Reading a minibinder interface on a DUF6471 protein

A tryptophan near the start of the chain is the landmark of this site on a DUF6471 domain-containing protein from Alteromonadaceae. It belongs to a mostly helical surface rich in hydrophobic side chains. Here a 94-residue minibinder with four helices is varied against that surface. All structures and binding effects described below are inferred by computation, not observed in experiments.

Target sequence: MDRNQWRMAVQRIVRSEMSIRGVKYQGLSDRLAEVGIDQTADNLRNKVNKGILGADLLLQILFVLNARALSVETIASVLDEHE

Starting binder: SPGDFGADILDNATKKGPRAFLKVLAALMNGEELSKVDVELTADDLPMLRALLAAAQATVDQYTAQGNTRARDAFQHAVDELKKAIARVEAAAQ

Predicted starting complex, target first:
Amino acid sequence: MDRNQWRMAVQRIVRSEMSIRGVKYQGLSDRLAEVGIDQTADNLRNKVNKGILGADLLLQILFVLNARALSVETIASVLDEHE
Amino acid sequence: SPGDFGADILDNATKKGPRAFLKVLAALMNGEELSKVDVELTADDLPMLRALLAAAQATVDQYTAQGNTRARDAFQHAVDELKKAIARVEAAAQ
Repeated sequence: MDRNQWRMAVQRIVRSEMSIRGVKYQGLSDRLAEVGIDQTADNLRNKVNKGILGADLLLQILFVLNARALSVETIASVLDEHE
Repeated sequence: SPGDFGADILDNATKKGPRAFLKVLAALMNGEELSKVDVELTADDLPMLRALLAAAQATVDQYTAQGNTRARDAFQHAVDELKKAIARVEAAAQ
């Protein structure tokens, strides 16, 4: 898998979890602020759209989205798109 | 560079593909044991596991400083599981 496909996989995971939770980028920014992480909605949108999240921010995003049920369907969708 | 753990994960994934990373990530988010994940982790996965451990540990430290016990405990689970997985892979590689 090349670097762009990997970045798209990260983007799709975050967007899928946002959609499942009904959370837009301002809502994501608000949830991160509640745990002391200062990211504007515009910065989050840019980083997710480019798939340039650091691993720490990726983990923090998934946790504030309540992604404790990160689904097998989401993972399978990302892997099938790679193929 | 410690400021961009995402790049380190990408570099490791290009060699083996994203399946191991995604399965590990899902298990950590679901609070599951990495020993029960349906993926073979080998020495080739150690850089990815170490990058995730560093990110999880930094996150634990951040939530500890903020007094957010619930979030800290969630990421402490991830730290514990990653340390165990790394130890298992290192032992198998000797």

Each design is made from the current lead, the best so far, and compared with it. Changes always refer to binder positions.

Q: What happens when the starting binder receives I9M in helix 1 and A78M in helix 4?

A: Predicted affinity is much higher, and this design becomes the current lead. Binder Ile9 only grazes target Ala55, whereas Met9 rests against target Trp6, which binder Leu10 and Ala13 cease to touch. Binder Asp4 also gains contact with target Ile52, and binder Leu22 with target Ile13. Position 78 has no persistent target contact in either form. A flexible methionine may suit the broad tryptophan ring, but neither change is tested alone, so the credit belongs to the pair.

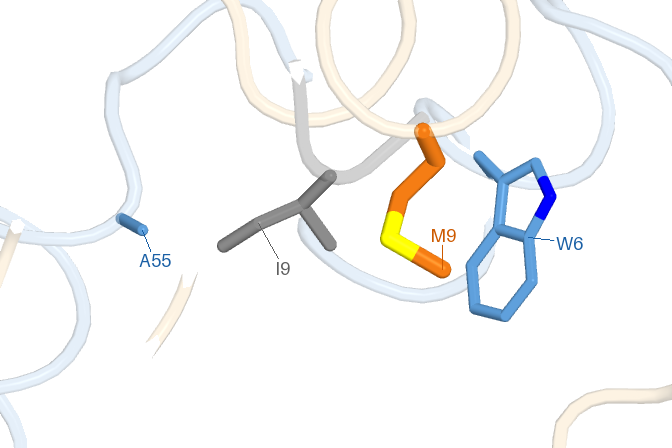
I9M near target Trp6 and Ala55, with the old side chain gray, the new one orange and target residues blue. These views use one predicted model apiece and draw its polar contacts as dashes; the text follows the consensus of the predictions, so the two can differ.

Q: How do M29Y in helix 2 and A55R in helix 3 fare together?

A: The design ranks far lower and is dropped. In the current lead, binder Met29 lies against target Leu62 and Phe63, and binder Ala55 against target Ala55 and Asp56. With both enlarged, the binder cannot be placed reliably. Crowding is a plausible cause, though either change could be responsible.

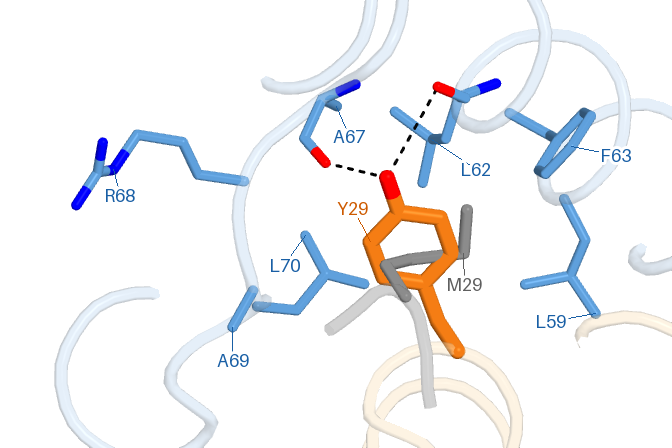
M29Y among target residues including Leu59, Leu62, Phe63 and Leu70.

Q: What does reversing a charge in helix 2 with R19E do?

A: Predicted binding is essentially unchanged, and arginine stays. Binder Arg19 forms a salt bridge with target Asp80, while glutamate merely brushes target Leu79. The bridge appears to contribute little, as is common where water competes for charged groups.

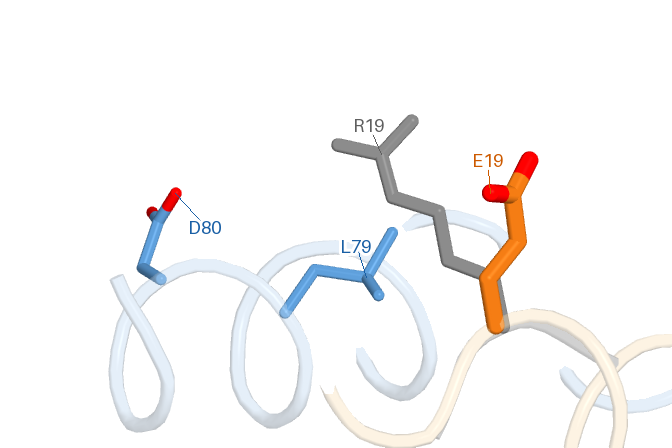
R19E beside target Leu79 and Asp80.

Q: What follows from L22W in helix 2?

A: Predicted affinity is much lower, so leucine is retained. Binder Leu22 meets target Ile13, Val72, Ala76 and Leu79. Tryptophan keeps target Ile13 and Leu79 but exchanges the others for Ala9 and Ile75. Its surroundings are still hydrophobic, suggesting that the trouble is the size and shape of its rigid ring.

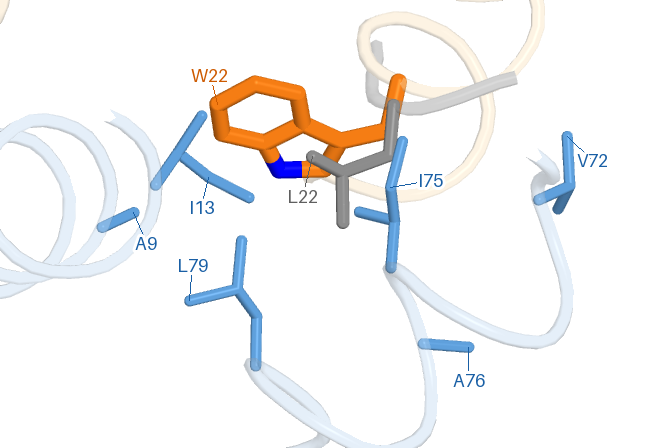
L22W with target Ala9, Ile13, Val72, Ile75, Ala76 and Leu79.

Q: How does the design respond to R70G in helix 4?

A: The change is predicted to be neutral and is not kept. Neither arginine nor glycine holds a target contact here. Binder Pro18 loses touch with target Leu79, at no evident cost.

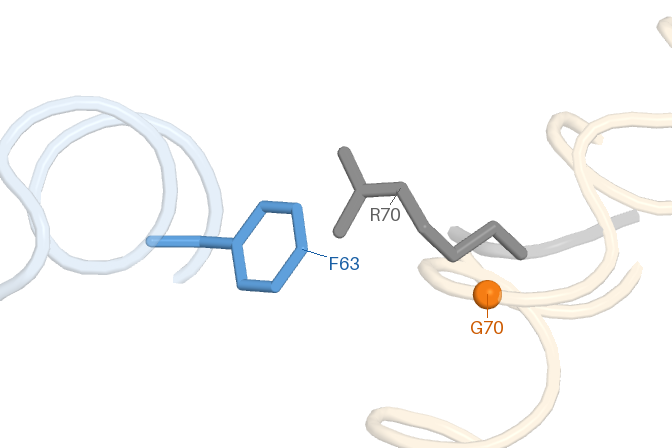
R70G shown with target Phe63.

Q: And what about R70L at the same position?

A: It ranks about level with the current lead, which stands. Leucine also makes no lasting target contact. Elsewhere, binder Phe21 reaches target Ile13 and binder Pro18 leaves target Leu79. Arginine, glycine and leucine all fare alike, so this position probably lies outside the working interface.

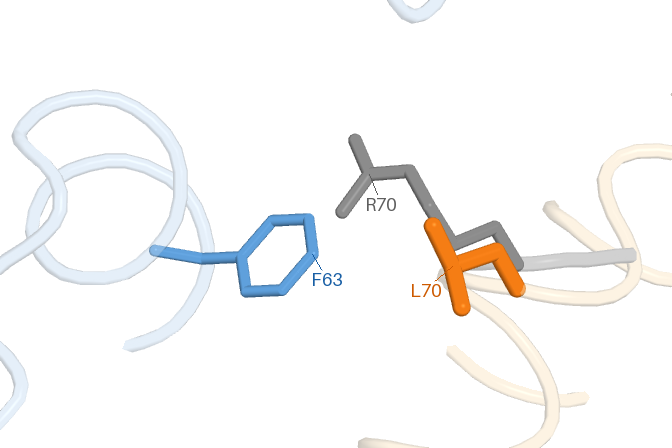
R70L shown with target Phe63.

Q: What is the effect of D4E in the binder's opening loop?

A: Predicted binding is sharply reduced, and aspartate stays. Binder Asp4 forms a salt bridge with target Arg7 and leans on target Ile52, while glutamate sustains neither contact. The binder shifts, losing the backbone hydrogen bond from its Phe5 to target Leu53 and the contacts of its Met9 and Leu10 with target Trp6 and Arg3, respectively. Since the charge is the same, the extra methylene probably upsets a precise geometry.

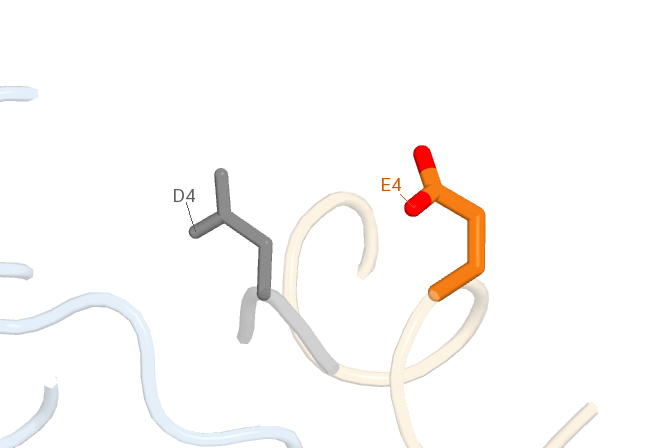
D4E, with the old binder overlaid on the new pose and no target residue near enough to draw.

Q: What comes of pairing P18F in helix 2 with H77R in helix 4?

A: Predicted affinity is about the same, and neither change is carried forward. Binder Pro18 touches target Met1, Trp6 and Leu79, whereas phenylalanine touches target Gln5, Trp6, Ala9 and His82. Position 77 has no steady partner either way. Binder Lys15 gains a salt bridge to target Glu83, a reminder that new contacts need not raise a ranking.

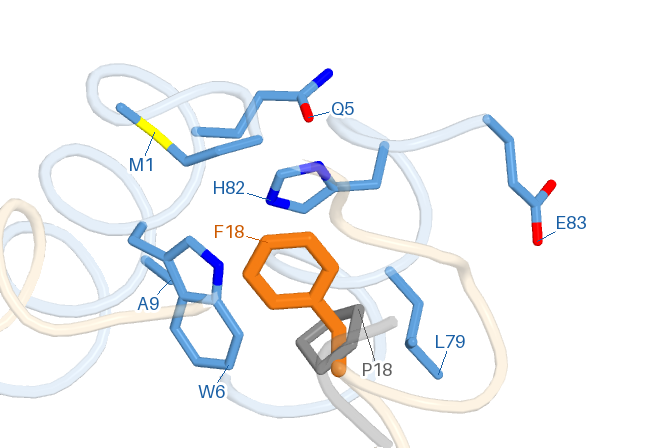
P18F among target residues including Met1, Trp6, Leu79 and His82.

Q: How does F21W in helix 2 compare?

A: It ranks far lower and is set aside. Binder Phe21 sits against target Trp6, but tryptophan finds no stable contact, and binder Leu25 parts from target Leu62. New contacts elsewhere, such as binder Phe5 with target Leu58, do not compensate. The larger ring may not fit the available space.

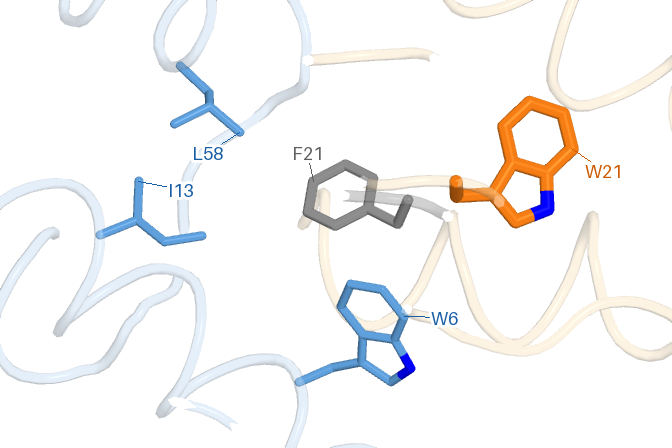
F21W near target Trp6, Ile13 and Leu58.

Q: What does adding a hydroxyl through F5Y in helix 1 do?

A: Predicted affinity is lower, so phenylalanine remains. Binder Phe5 contacts target Trp6 and Ala55 and shares a backbone hydrogen bond with target Leu53. Tyrosine only skims target Gly54 and Ala55, and the salt bridge from binder Asp4 to target Arg7 disappears, along with contacts made by binder Met9 and Leu10. Accommodating the hydroxyl seems to unsettle this whole stretch.

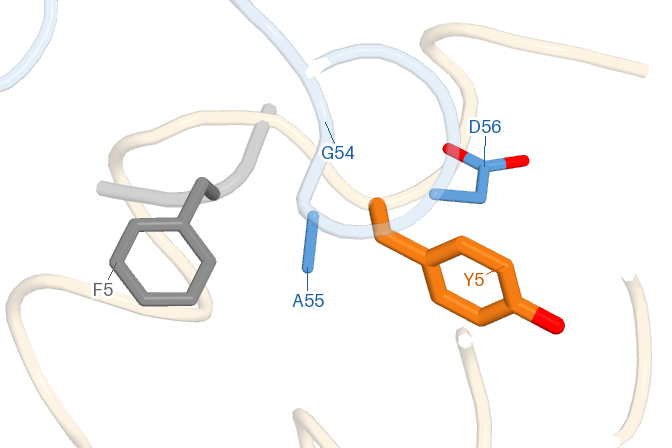
F5Y near target Gly54, Ala55 and Asp56, with the old binder overlaid on the new pose.

Q: What does the same substitution do in helix 2, as F21Y?

A: It is predicted to be strongly deleterious and is rejected. Both rings touch target Trp6, so the contacts do not explain the result. One possibility is that the hydroxyl is buried without a partner. Together with F21W, this suggests little tolerance for added size or polarity.

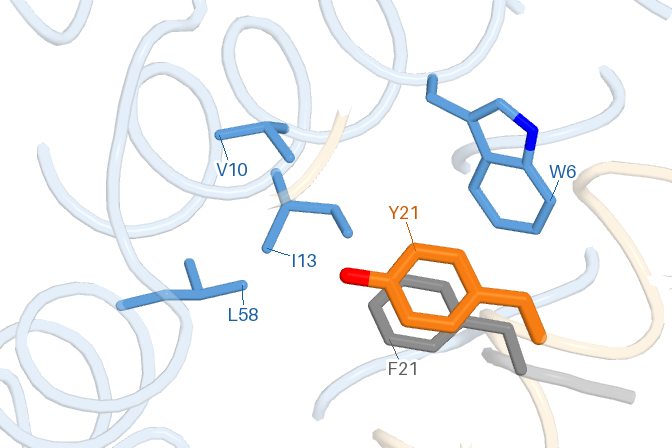
F21Y with target Trp6, Val10, Ile13 and Leu58.

Q: What happens with A55G in helix 3?

A: Predicted binding is improved, making this design the current lead. Binder Ala55 presses on target Ala55 and Asp56, while glycine only lightly touches these and target Leu59. Target Gln60 now hydrogen-bonds to binder Thr59 instead of Gln62 and also meets binder Phe75. Binder Phe21 gains target Ile13, while binder Met29 loses target Phe63. Glycine usually costs helix stability, but removing the methyl may let the surfaces settle together more comfortably.

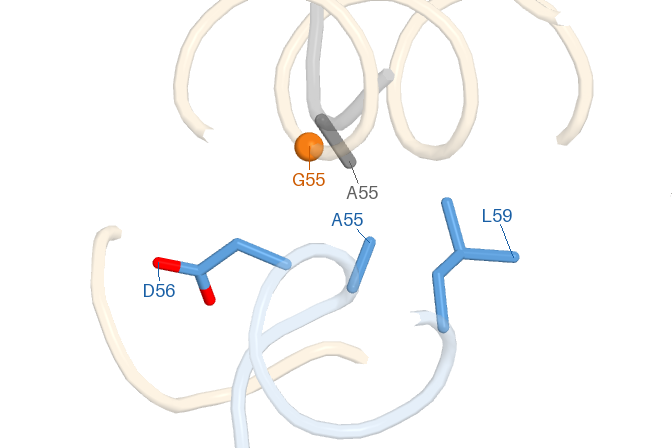
Binder change A55G with target Ala55, Asp56 and Leu59.

Q: What does removing a hydroxyl through Y63F in helix 3 do?

A: The design ranks higher and takes over as the current lead. Both rings lie against target Val35 and Ile37, so the contacts alone give no explanation. Those side chains are nonpolar, and phenylalanine may spare the cost of drawing a hydroxyl out of water.

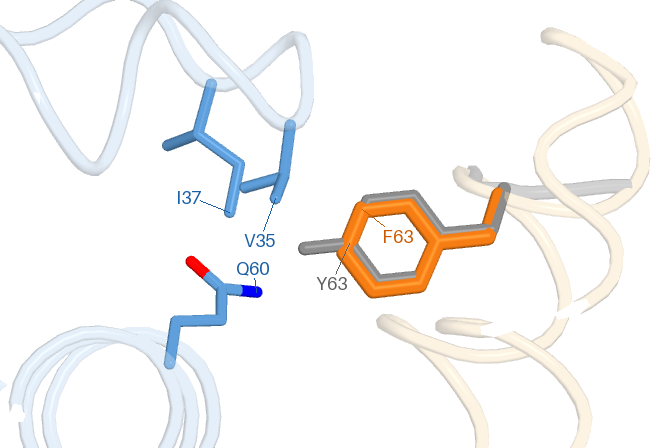
Y63F beside target Val35, Ile37 and Gln60.

Q: How does G55K in helix 3 fare?

A: Predicted binding is greatly reduced, and glycine stays. Binder Gly55 just reaches target Ala55, Asp56 and Leu59, but with lysine no reliable arrangement of the complex emerges. Lack of room probably outweighs any attraction to target Asp56. This suggests that A55R could account for the earlier paired result, leaving M29Y unresolved.

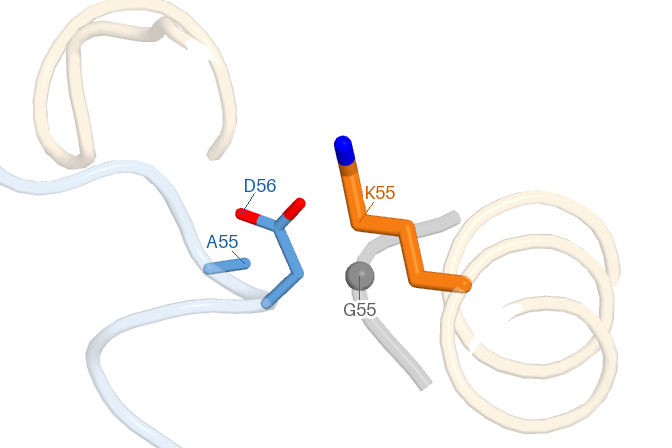
Binder change G55K with target Ala55 and Asp56.

Q: What follows from G3D in the opening loop?

A: Predicted affinity hardly moves, so the current lead holds. The backbone of binder Gly3 hydrogen-bonds to those of target Leu53 and Gly54, and aspartate keeps only the latter bond. Meanwhile, binder Met29 gains target Ala67 and Arg68, and binder Asn30 forms a backbone bond with that arginine. Gains and losses may roughly balance.

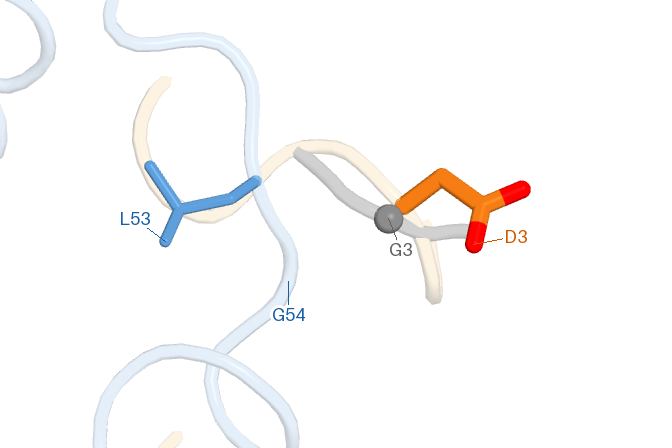
G3D next to target Leu53 and Gly54.

Q: What is the effect of A26N in helix 2?

A: The change is predicted to be neutral and is not adopted. Binder Ala26 nestles against target Ala69 and Leu70, whereas asparagine hydrogen-bonds to the backbone of that leucine. Binder Asn30 also gains a bond to the backbone of target Ala69. Such bonds replace ones made with water, which may explain the lack of net gain.

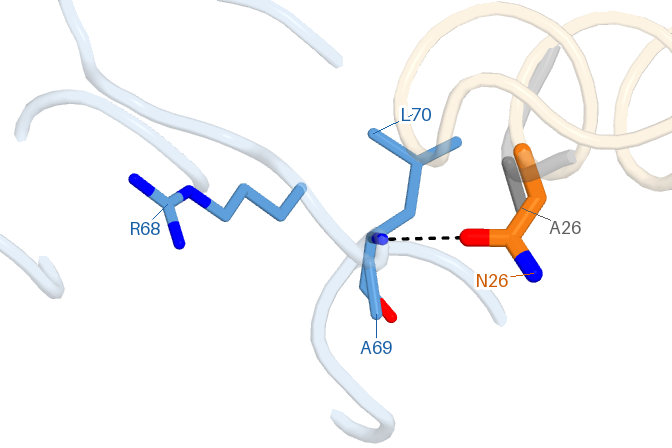
A26N beside target Arg68, Ala69 and Leu70.

Q: How does Q66A in helix 3 compare?

A: It ranks about the same, and glutamine is kept. Binder Gln66 touches target Gly36 and hydrogen-bonds to its backbone, while alanine does neither. This link to a target loop appears dispensable.

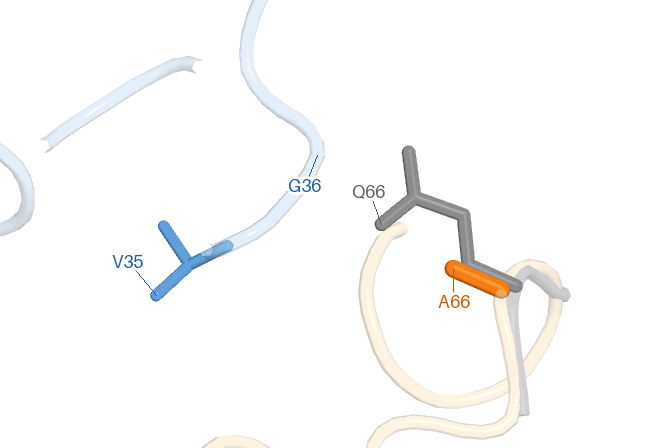
Q66A near target Val35 and Gly36.

Q: What happens with F75Y in helix 4?

A: Predicted affinity is much lower, and the change is discarded. Binder Phe75 rests on target Leu59, Gln60 and Phe63. Tyrosine loses the glutamine contact but adds a hydrogen bond to the backbone of target Leu59. Binder Leu22 also loses target Ile75, and binder Ala26 loses target Ala69. Satisfying the hydroxyl may come at the expense of the wider fit.

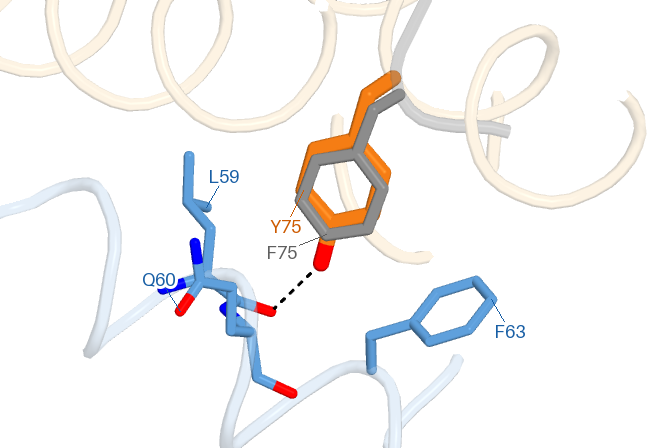
F75Y with target Leu59, Gln60 and Phe63.

The best design overall carries I9M, A55G, Y63F and A78M. It ranks far higher than the start, and its interface is predicted with confidence. In this complex, binder Met78 touches target Leu59.

Final binder: SPGDFGADMLDNATKKGPRAFLKVLAALMNGEELSKVDVELTADDLPMLRALLAGAQATVDQFTAQGNTRARDAFQHMVDELKKAIARVEAAAQ

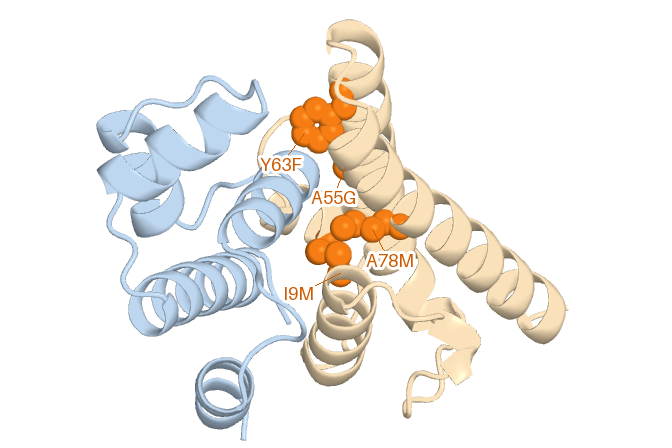
The final complex, with the target pale blue, the binder pale orange and side chains that differ from the start as orange spheres.

Around target Trp6 and Arg7, the predictions favor a binder with aspartate at position 4, phenylalanines at 5 and 21, and backbone pairing with target Leu53. They favor leucine at binder position 22, against target Ile13 and Leu79, and phenylalanines at binder positions 63, facing target Val35 and Ile37, and 75, facing target Leu59 and Phe63. Binder position 55 does best as glycine, and methionines at 9 and 78 are supported as a pair.

On the binder, the predictions argue against hydroxyls on these aromatic rings, tryptophan at 21 or 22, a longer acid at 4 and a long basic side chain at 55. They are indifferent to the changes tried at 3, 18, 19, 26, 66, 70 and 77. Overall, they favor closely fitted nonpolar side chains and a well-placed aspartate over added bulk or extra hydrogen bonds.